Designing an antibody Fv against a PTS system IIB subunit

The target is the lactose/cellobiose-specific IIB subunit of the PTS system from Anaerococcus.

Target sequence: MKILVLCANGIATSILMKEVIKKAFEELNYKGELEIDHGSIKDRSPIDEDVDLIFCAKNFEDNFEKEIESGIKVIGLQNILSTDEAKEKIIEHSLNK

Starting Fv, numbered sequentially along each chain: VH: DVQLQESGPSLVKPSQTLSLTCSVTGDSITRRYWSWIRKFPGNRLEYMGYVNTKGNAYYNPSLKSRISITRDTSKNQYYLDLNSVTTEDTATYYCANRALEYWGQGTLVTVSA VL: DIVLTQSPATLSVTPGNSVSLSCRASQSIEVYLHWYQQKSHESPRLLIKAAPFRASGIPSRFSGSGSGTDFTLSINSVETEDFGMYFCQQFYGKLITFGGGTKLEIK

In silico complex, binder last:
């Protein structure tokens, strides 16, 4: 499963959020293949990279209409540093199986 | 433009392994995820799984003990192996991309003694 | 697993009339639903992406609507080429699932 963690600006925020998502999958005992990368919304091409899933801040979900049309899941987090919220979203989408 | 074509036997005996090939043209199989889907008599569709850009696979949990999806990057082909088949595995088998936008023509596989 | 329930199972229509096909999800899938057409002896054809978006080359008489659990495919002024099977498919969960289909047939 290929995941892209995207922020609007600044690479440092996406790095922190990536570590939150990694920890969330670890705490759910995910055993499958997992590739997580990070970046800025402006510098990545999720459709061209054929990613399965984008994590972003909740207020940027609407920036990814083309990605959703292409069969990519987009998950917004209200608190991008919350491992608990990330785990809830992972379970809601059955991504931990 | 991307094209997919299934090939393999149309008849398989129970307890044998069903083996199919998908030949991909118009894109490199290493750049994309590639899927297998089947349609049973009665029009029920089942997603079987995919192979990713690194050659690792995801399988439908209902098939996990019997299914293998692999690839040969030098031939630009990927494969379905379904072990220990029964008559309930009789279906039309399709290869497709991850988004399920590009589909092969489908190949009917009948499992019968 | 996310179950998609399509209704009716069969829909008979006279060409020129309009129809609506229903797909209901067992849980909210937001907008993560595709619609496919499959004619006899053909592969599935992607019609509608992510609830309302027509795929490339799809006639404007096809439209999708809905979000959450209830989705509709509408065909305005059915043409003879439109008869066949219609499937919904969700990609909200990790495991892709399909509806049981609606057969659109001539009345």
């Amino acid at each position: 499963m290929k995941i892209l963690v995207l922020c609007a600006n600044g690479i440092a925020t996406s790095i922190l959020m990536k570590e939150v998502i990694k920890k969330a999958f670890e705490e759910l005992n995910y055993k499958g293949e997992l590739e997580i990368d990070h970046g800025s919304i402006k510098d990545r091409s999720p459709i061209d990279e054929d990613v399965d899933l984008i994590f972003c801040a909740k207020n940027f979900e609407d920036n990814f209409e083309k990605e959703i049309e292409s069969g990519i899941k987009v998950i917004g987090l209200q608190n991008i540093l919350s491992t608990d919220e990330a785990k809830e979203k992972i379970i809601e989408h059955s991504l931990n199986k | 433009d991307v094209q997919l074509q299934e090939s393999g036997p149309s008849l398989v005996k129970p307890s044998q392994t069903l083996s199919l090939t998908c030949s991909v043209t118009g894109d490199s199989i290493t750049r994309r995820y590639w899927s297998w889907i089947r349609k049973f008599p009665g029009n029920r569709l089942e997603y079987m799984g995919y192979v990713n850009t690194k050659g690792n696979a995801y399988y439908n949990p209902s098939l996990k003990s019997r299914i293998s999806i692999t690839r040969d990057t030098s031939k630009n082909q990927y494969y379905l192996d379904l072990n220990s088949v029964t008559t309930e595995d009789t279906a039309t088998y399709y290869c497709a991309n991850r988004a399920l936008e590009y589909w092969g023509q489908g190949t009917l596989v009948t499992v019968s003694a | 697993d996310i179950v998609l329930t399509q209704s009716p199972a069969t829909l008979s229509v006279t060409p020129g009339n309009s129809v609506s096909l229903s797909c209901r999800a067992s849980q909210s899938i937001e907008v993560y639903l595709h619609w496919y057409q499959q004619k006899s002896h053909e592969s599935p054809r992607l019609l509608i992406k992510a609830a309302p978006f027509r795929a490339s080359g799809i006639p404007s008489r096809f439209s999708g609507s809905g979000s959450g659990t209830d989705f509709t495919l509408s065909i305005n002024s059915v043409e003879t080429e439109d008869f066949g099977m219609y499937f919904c498919q969700q990609f909200y969960g990790k495991l892709i699932t399909f509806g049981g289909g609606t057969k659109l047939e001539i009345k």

All structures and binding outcomes here are computer predictions, not measurements.

In trial 1, binding is evaluated for VL Y32→F, which is predicted to hurt it badly. This CDR-L1 tyrosine rests against target I68 and K73 and hydrogen-bonds to the backbone of V74, in a strand. With phenylalanine, the Fv cannot be placed reliably. Only the hydroxyl is removed, so that bond probably matters.

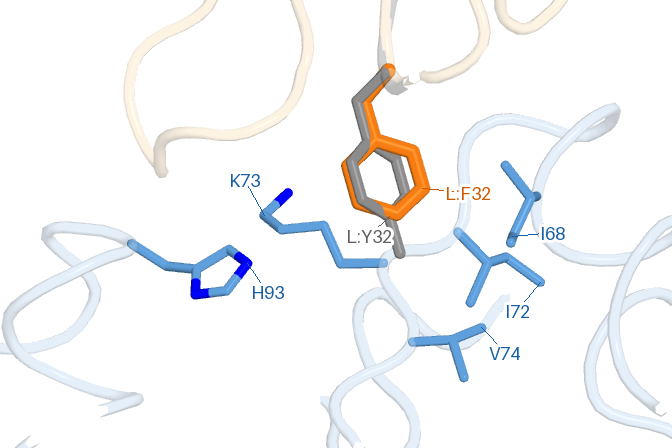
VL Y32→F overlaid on the earlier pose near target I68, K73 and V74, with the old side chain gray, the new one orange and target residues blue. Here and below, any dashes link polar atoms that lie close in one sampled model; only those that persist from model to model count as bonds in the text.

Trial 2 makes VL F91→I, and predicted engagement falls far below the running best. The CDR-L3 phenylalanine contacts target I68 and G71, while its backbone hydrogen-bonds to K73. The variant has no dependable pose. Isoleucine is also hydrophobic, but its shorter, branched shape may not cover the same surface.

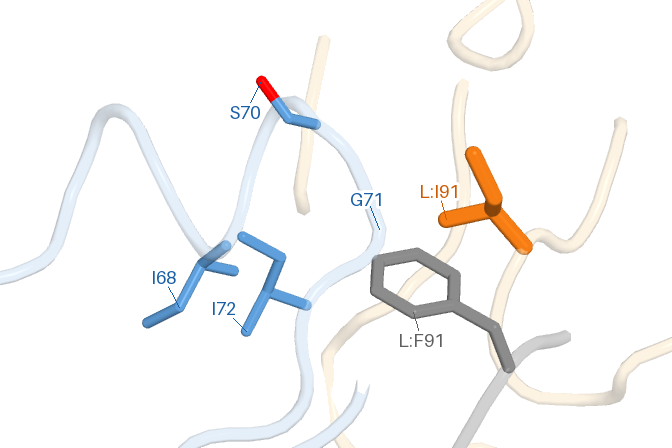
VL F91→I beside target I68 and G71.

The bottom line on trial 3, VL K94→Y, is much poorer predicted binding. This CDR-L3 lysine hydrogen-bonds to target Y30 and the K97 backbone, touches L95, and pairs backbone to backbone with H93. Tyrosine leaves the binding mode uncertain, perhaps because a rigid ring cannot copy lysine's flexible reach toward the target's C-terminus.

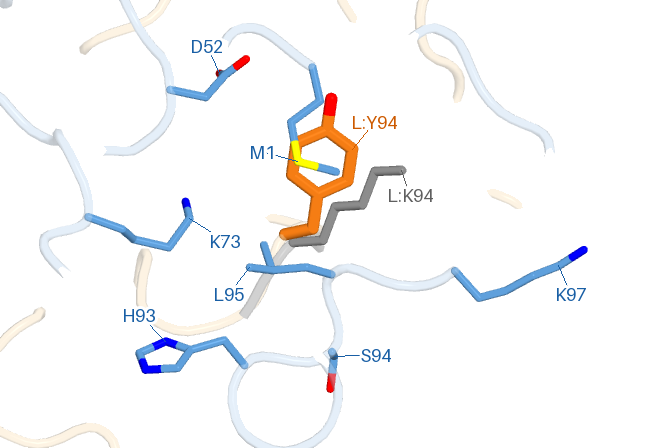
VL K94→Y among target H93, L95 and K97.

In trial 4, the predicted effect of VL F53→L on binding is strongly negative. The CDR-L2 ring lies against target E65 and E69, and with leucine no trustworthy complex emerges. Leucine has nothing polar to offer these glutamates, though that alone does not explain so large a drop.

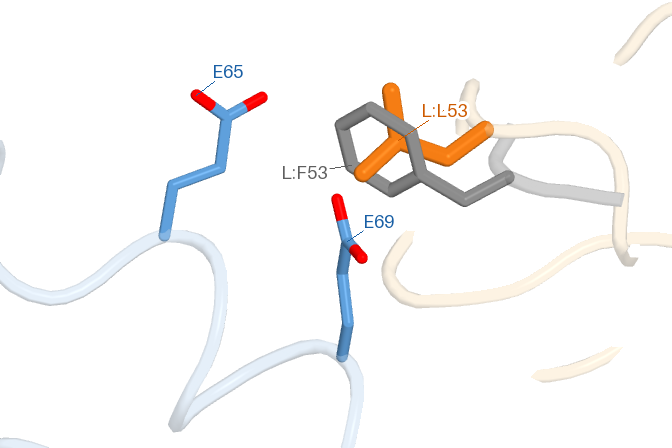
VL F53→L next to target E65 and E69.

Trial 5 evaluates VL K49→Y, which is expected to hurt binding severely. This framework lysine lies along target E69, a helix residue, and forms a salt bridge with it. The tyrosine variant finds no clear placement, plausibly because the complementary charge is gone.

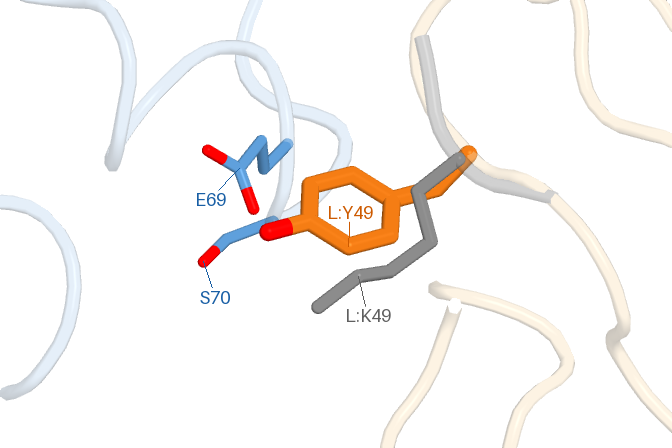
VL K49→Y overlaid on the earlier pose near target E69 and S70.

Trial 6 makes VH N52→Y, and predicted engagement improves on the running best. The CDR-H2 asparagine hydrogen-bonds to target E33, whereas tyrosine bonds to the backbone of M1. VH Y33 gains packing against target D50, and VH K54 loses its salt bridge with target E35. Reaching the target's N-terminal strand apparently outweighs the lost acidic contacts. The edit is carried forward.

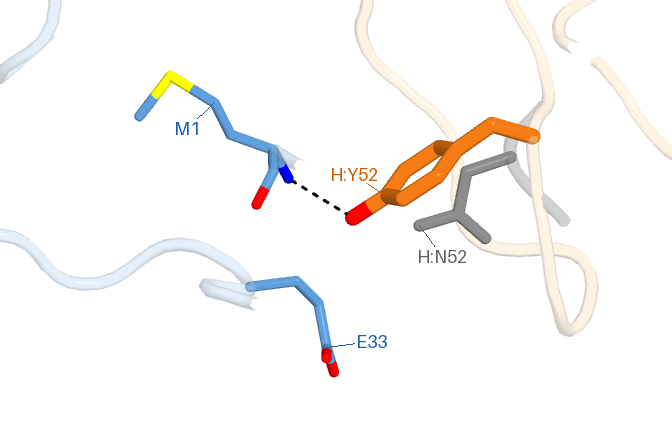
VH N52→Y with target M1 and E33.

The bottom line on trial 7, VL Y32→W, is far poorer predicted binding. No reliable pose remains to show the contacts with target I68, K73 and V74. Tryptophan is bulkier and, like phenylalanine, lacks the hydroxyl, so the site seems to need more than an aromatic ring.

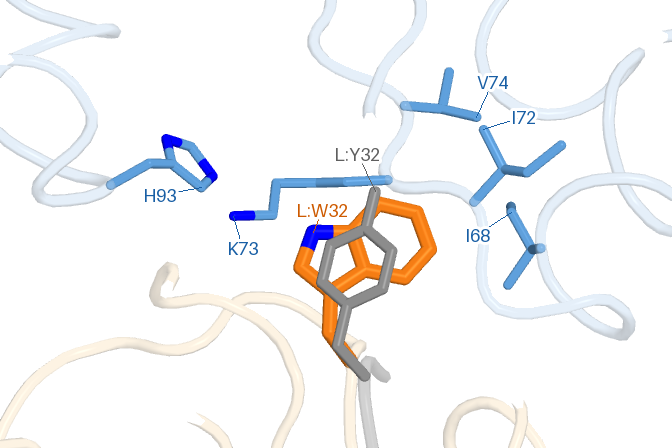
VL Y32→W near target I68, K73 and V74.

In trial 8, the effect of VL K94→D on modelled binding is sharply negative. The lysine's network around target Y30, H93, L95 and K97 gives way to an uncertain complex. Aspartate is short, acidic and unable to donate a side-chain hydrogen bond. Together with the tyrosine result, this suggests a need for lysine's length and positive tip.

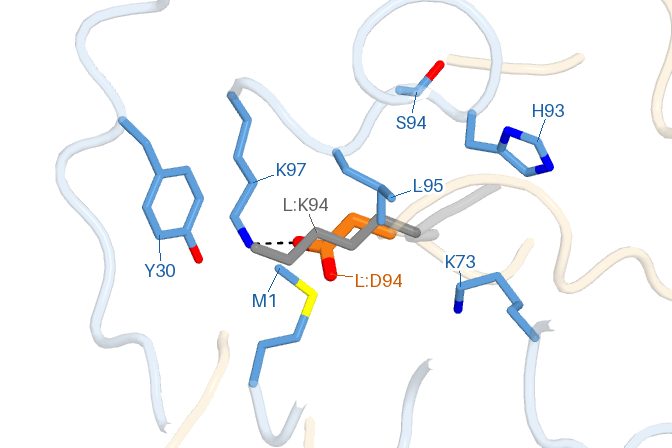
VL K94→D among target Y30, H93, L95 and K97.

Trial 9 evaluates VL F53→N, which is predicted to help binding. Asparagine keeps the contact with target E69 and gives up the one with E65. Since the similarly sized leucine fares badly, the gain probably comes from placing a polar group beside this acidic surface. The edit joins VH N52→Y in the running best.

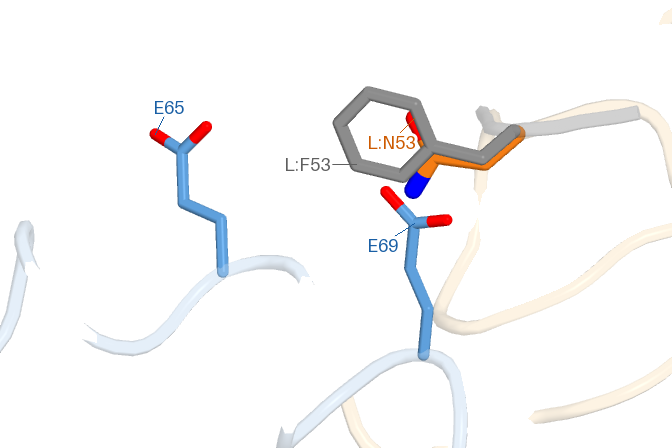
VL F53→N next to target E65 and E69.

Trial 10 makes VH R98→Y, and predicted engagement is greatly reduced. This CDR-H3 arginine forms a salt bridge with target D50, in a loop, and hydrogen-bonds to the backbones of S70 and G71. With tyrosine, the Fv has no convincing position. A neutral ring with a hydroxyl probably cannot replace a charged group that donates hydrogen bonds in several directions.

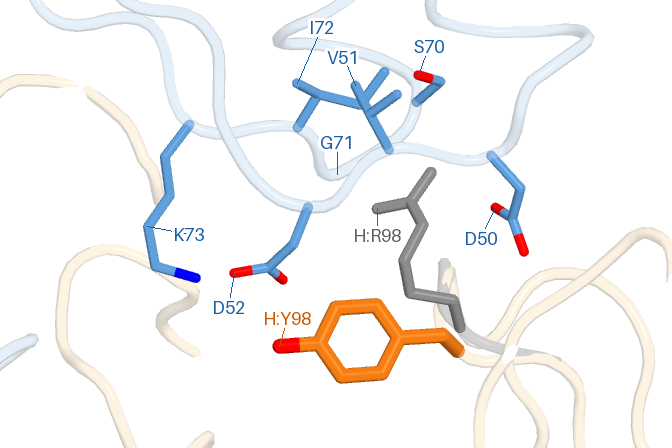
VH R98→Y overlaid on the earlier pose near target D50, S70 and G71.

The bottom line on trial 11, VH Y50→F, is much poorer predicted binding. This CDR-H2 tyrosine only grazes target M1, yet removing its hydroxyl leaves the complex poorly defined. The contacts do not explain the result.

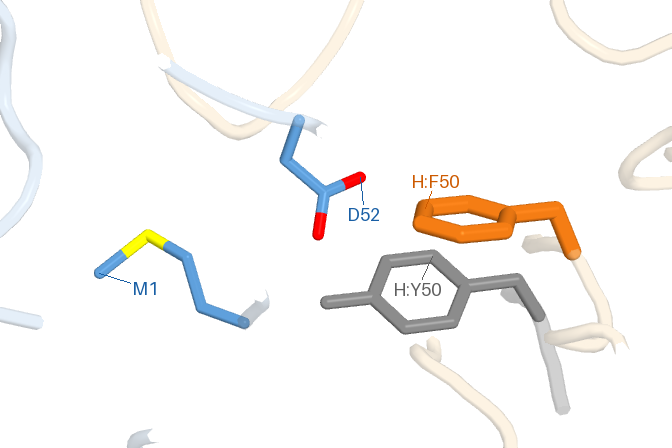
VH Y50→F near target M1 and D52.

In trial 12, the predicted effect of VH Y52→P on binding is negative. In the running best this tyrosine now leans on target K2, whereas proline makes no consistent target contact. VH Y33 also loses its packing and hydrogen bond with K2, although the VH N56 backbone gains a bond to target E33. As with the original asparagine, a small residue seems to leave the N-terminal strand less well held.

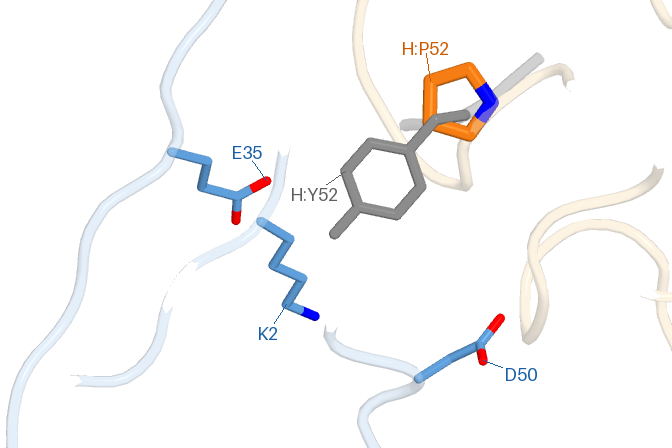
VH Y52→P with target K2, E35 and D50.

Trial 13 evaluates VL N53→Y, which is expected to hurt binding. Asparagine touches only target E69, while tyrosine lies against both E65 and E69 and hydrogen-bonds to E65. More contact therefore need not mean a better design. The results at this position suggest that a side chain should be both small and polar.

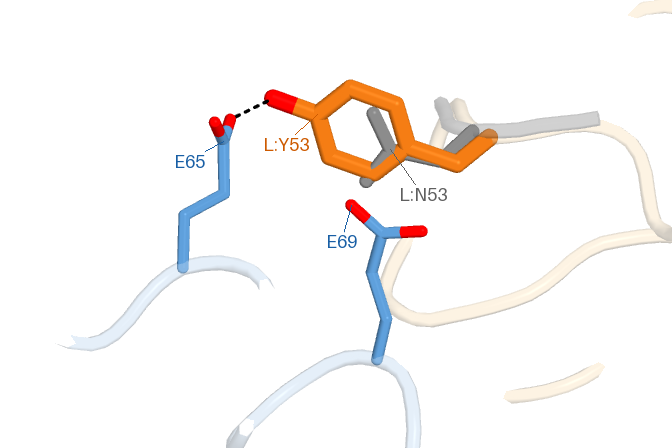
VL N53→Y next to target E65 and E69.

Trial 14 makes VL F91→P, and modelled engagement drops far below the running best. Proline retains the contact with target G71 and makes a backbone hydrogen bond to K73, but loses I68. Elsewhere, VL Q27 gains a hydrogen bond to the target E92 backbone and VL N53 gains one to target E69, while VH R98 loses its bond to target G71. The new polar contacts evidently do not compensate for the ring's packing.

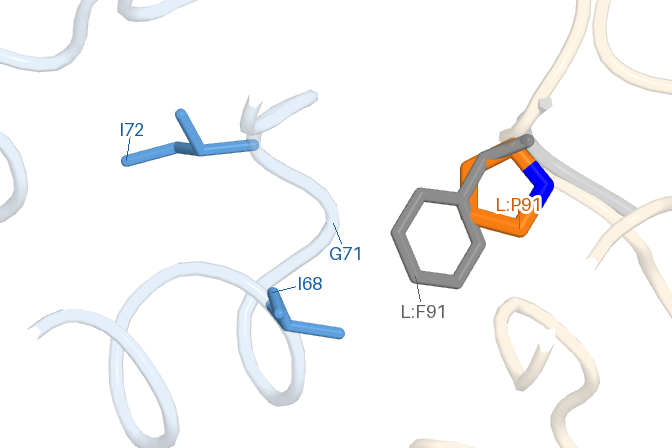
VL F91→P beside target I68 and G71.

The bottom line on trial 15, VH R32→E, is far poorer predicted binding. The CDR-H1 arginine hydrogen-bonds to the backbone of target D48 and lies against D50. Glutamate yields no dependable pose, probably because the target's acidic D48, E49 and D50 stretch repels it.

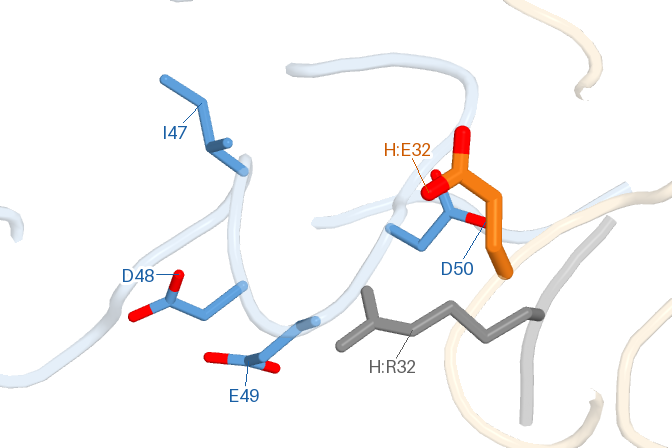
VH R32→E overlaid on the earlier pose near target D48, E49 and D50.

In trial 16, the predicted effect of VH R32→K on binding is roughly neutral. Lysine stays against target D50 but drops the hydrogen bond to D48. That bond appears dispensable as long as the positive charge remains. The running best keeps arginine.

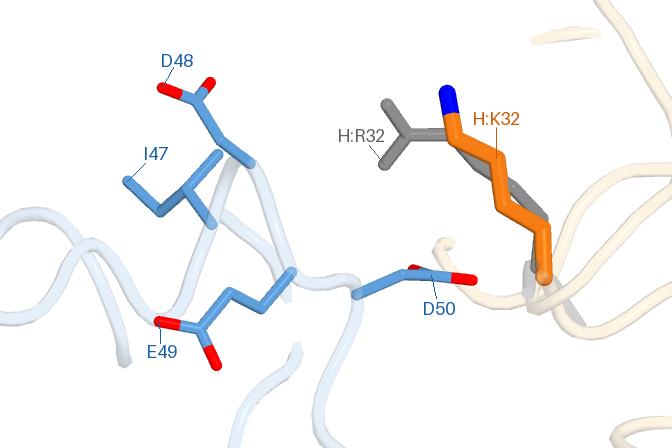
VH R32→K near target D48 and D50.

Trial 17 evaluates VH R32→M, which is predicted to hurt binding badly. Methionine is long and flexible but uncharged, and no reliable placement against target D48 and D50 survives. Set beside lysine and glutamate, it points to positive charge as the requirement here.

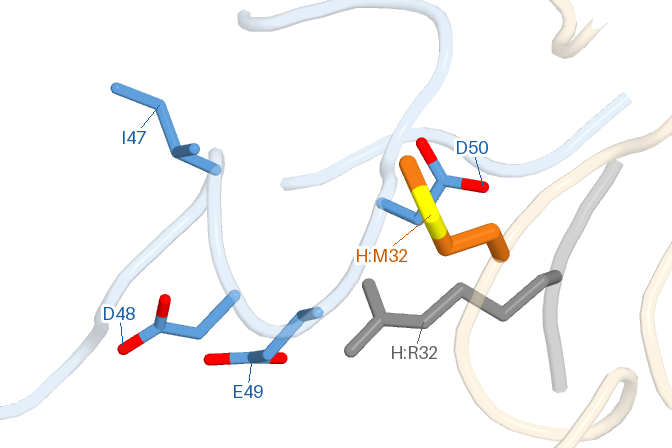
VH R32→M overlaid on the earlier pose near target D48 and D50.

Trial 18 makes VL F91→V, and predicted engagement is far lower than in the running best. Valine makes a backbone hydrogen bond to target K73 but no longer packs against I68 or G71, and VL K49 loses its salt bridge with target E69. Like isoleucine and proline, it seems too small to stand in for the aromatic ring.

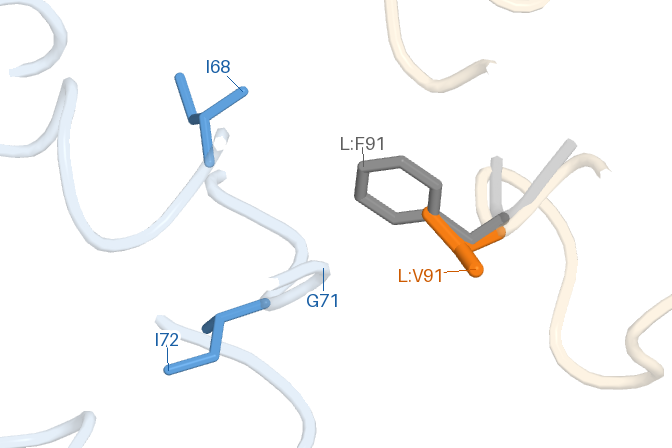
VL F91→V beside target I68 and G71.

The best design overall is the one from trial 9, carrying VH N52→Y and VL F53→N. It has a confidently modelled interface and is predicted to bind far better than the starting Fv.

Final sequence: VH: DVQLQESGPSLVKPSQTLSLTCSVTGDSITRRYWSWIRKFPGNRLEYMGYVYTKGNAYYNPSLKSRISITRDTSKNQYYLDLNSVTTEDTATYYCANRALEYWGQGTLVTVSA VL: DIVLTQSPATLSVTPGNSVSLSCRASQSIEVYLHWYQQKSHESPRLLIKAAPNRASGIPSRFSGSGSGTDFTLSINSVETEDFGMYFCQQFYGKLITFGGGTKLEIK

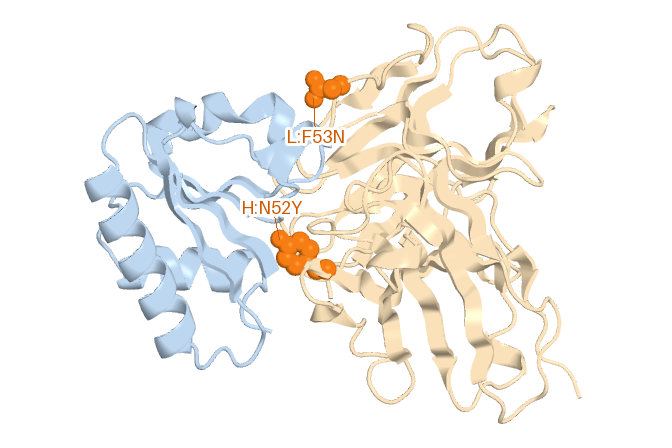
The final complex, with the target pale blue, the Fv pale orange and the side chains changed from the start shown as orange spheres.

Against this target, the predictions favor positive charge facing the acidic patches: arginine or lysine at VH 32 and arginine at VH 98 around target D50, and lysine at VL 49 against target E69. They also favor lysine at VL 94, reaching the target's C-terminus. The preferred aromatics are phenylalanine at VL 91 over target I68 and G71, tyrosine at VL 32 for the target V74 backbone, and tyrosine at VH 52 against the N-terminal strand. VL 53 does best with the small, polar asparagine. VH Y33, VH N56, VL A50 and VL Y92 also form part of the interface but are untested.

The predictions argue against neutralizing or reversing those positive charges, removing the hydroxyl of VL Y32 or VH Y50, shrinking VL F91 or VH Y52, and placing a hydrophobic or bulky side chain at VL 53.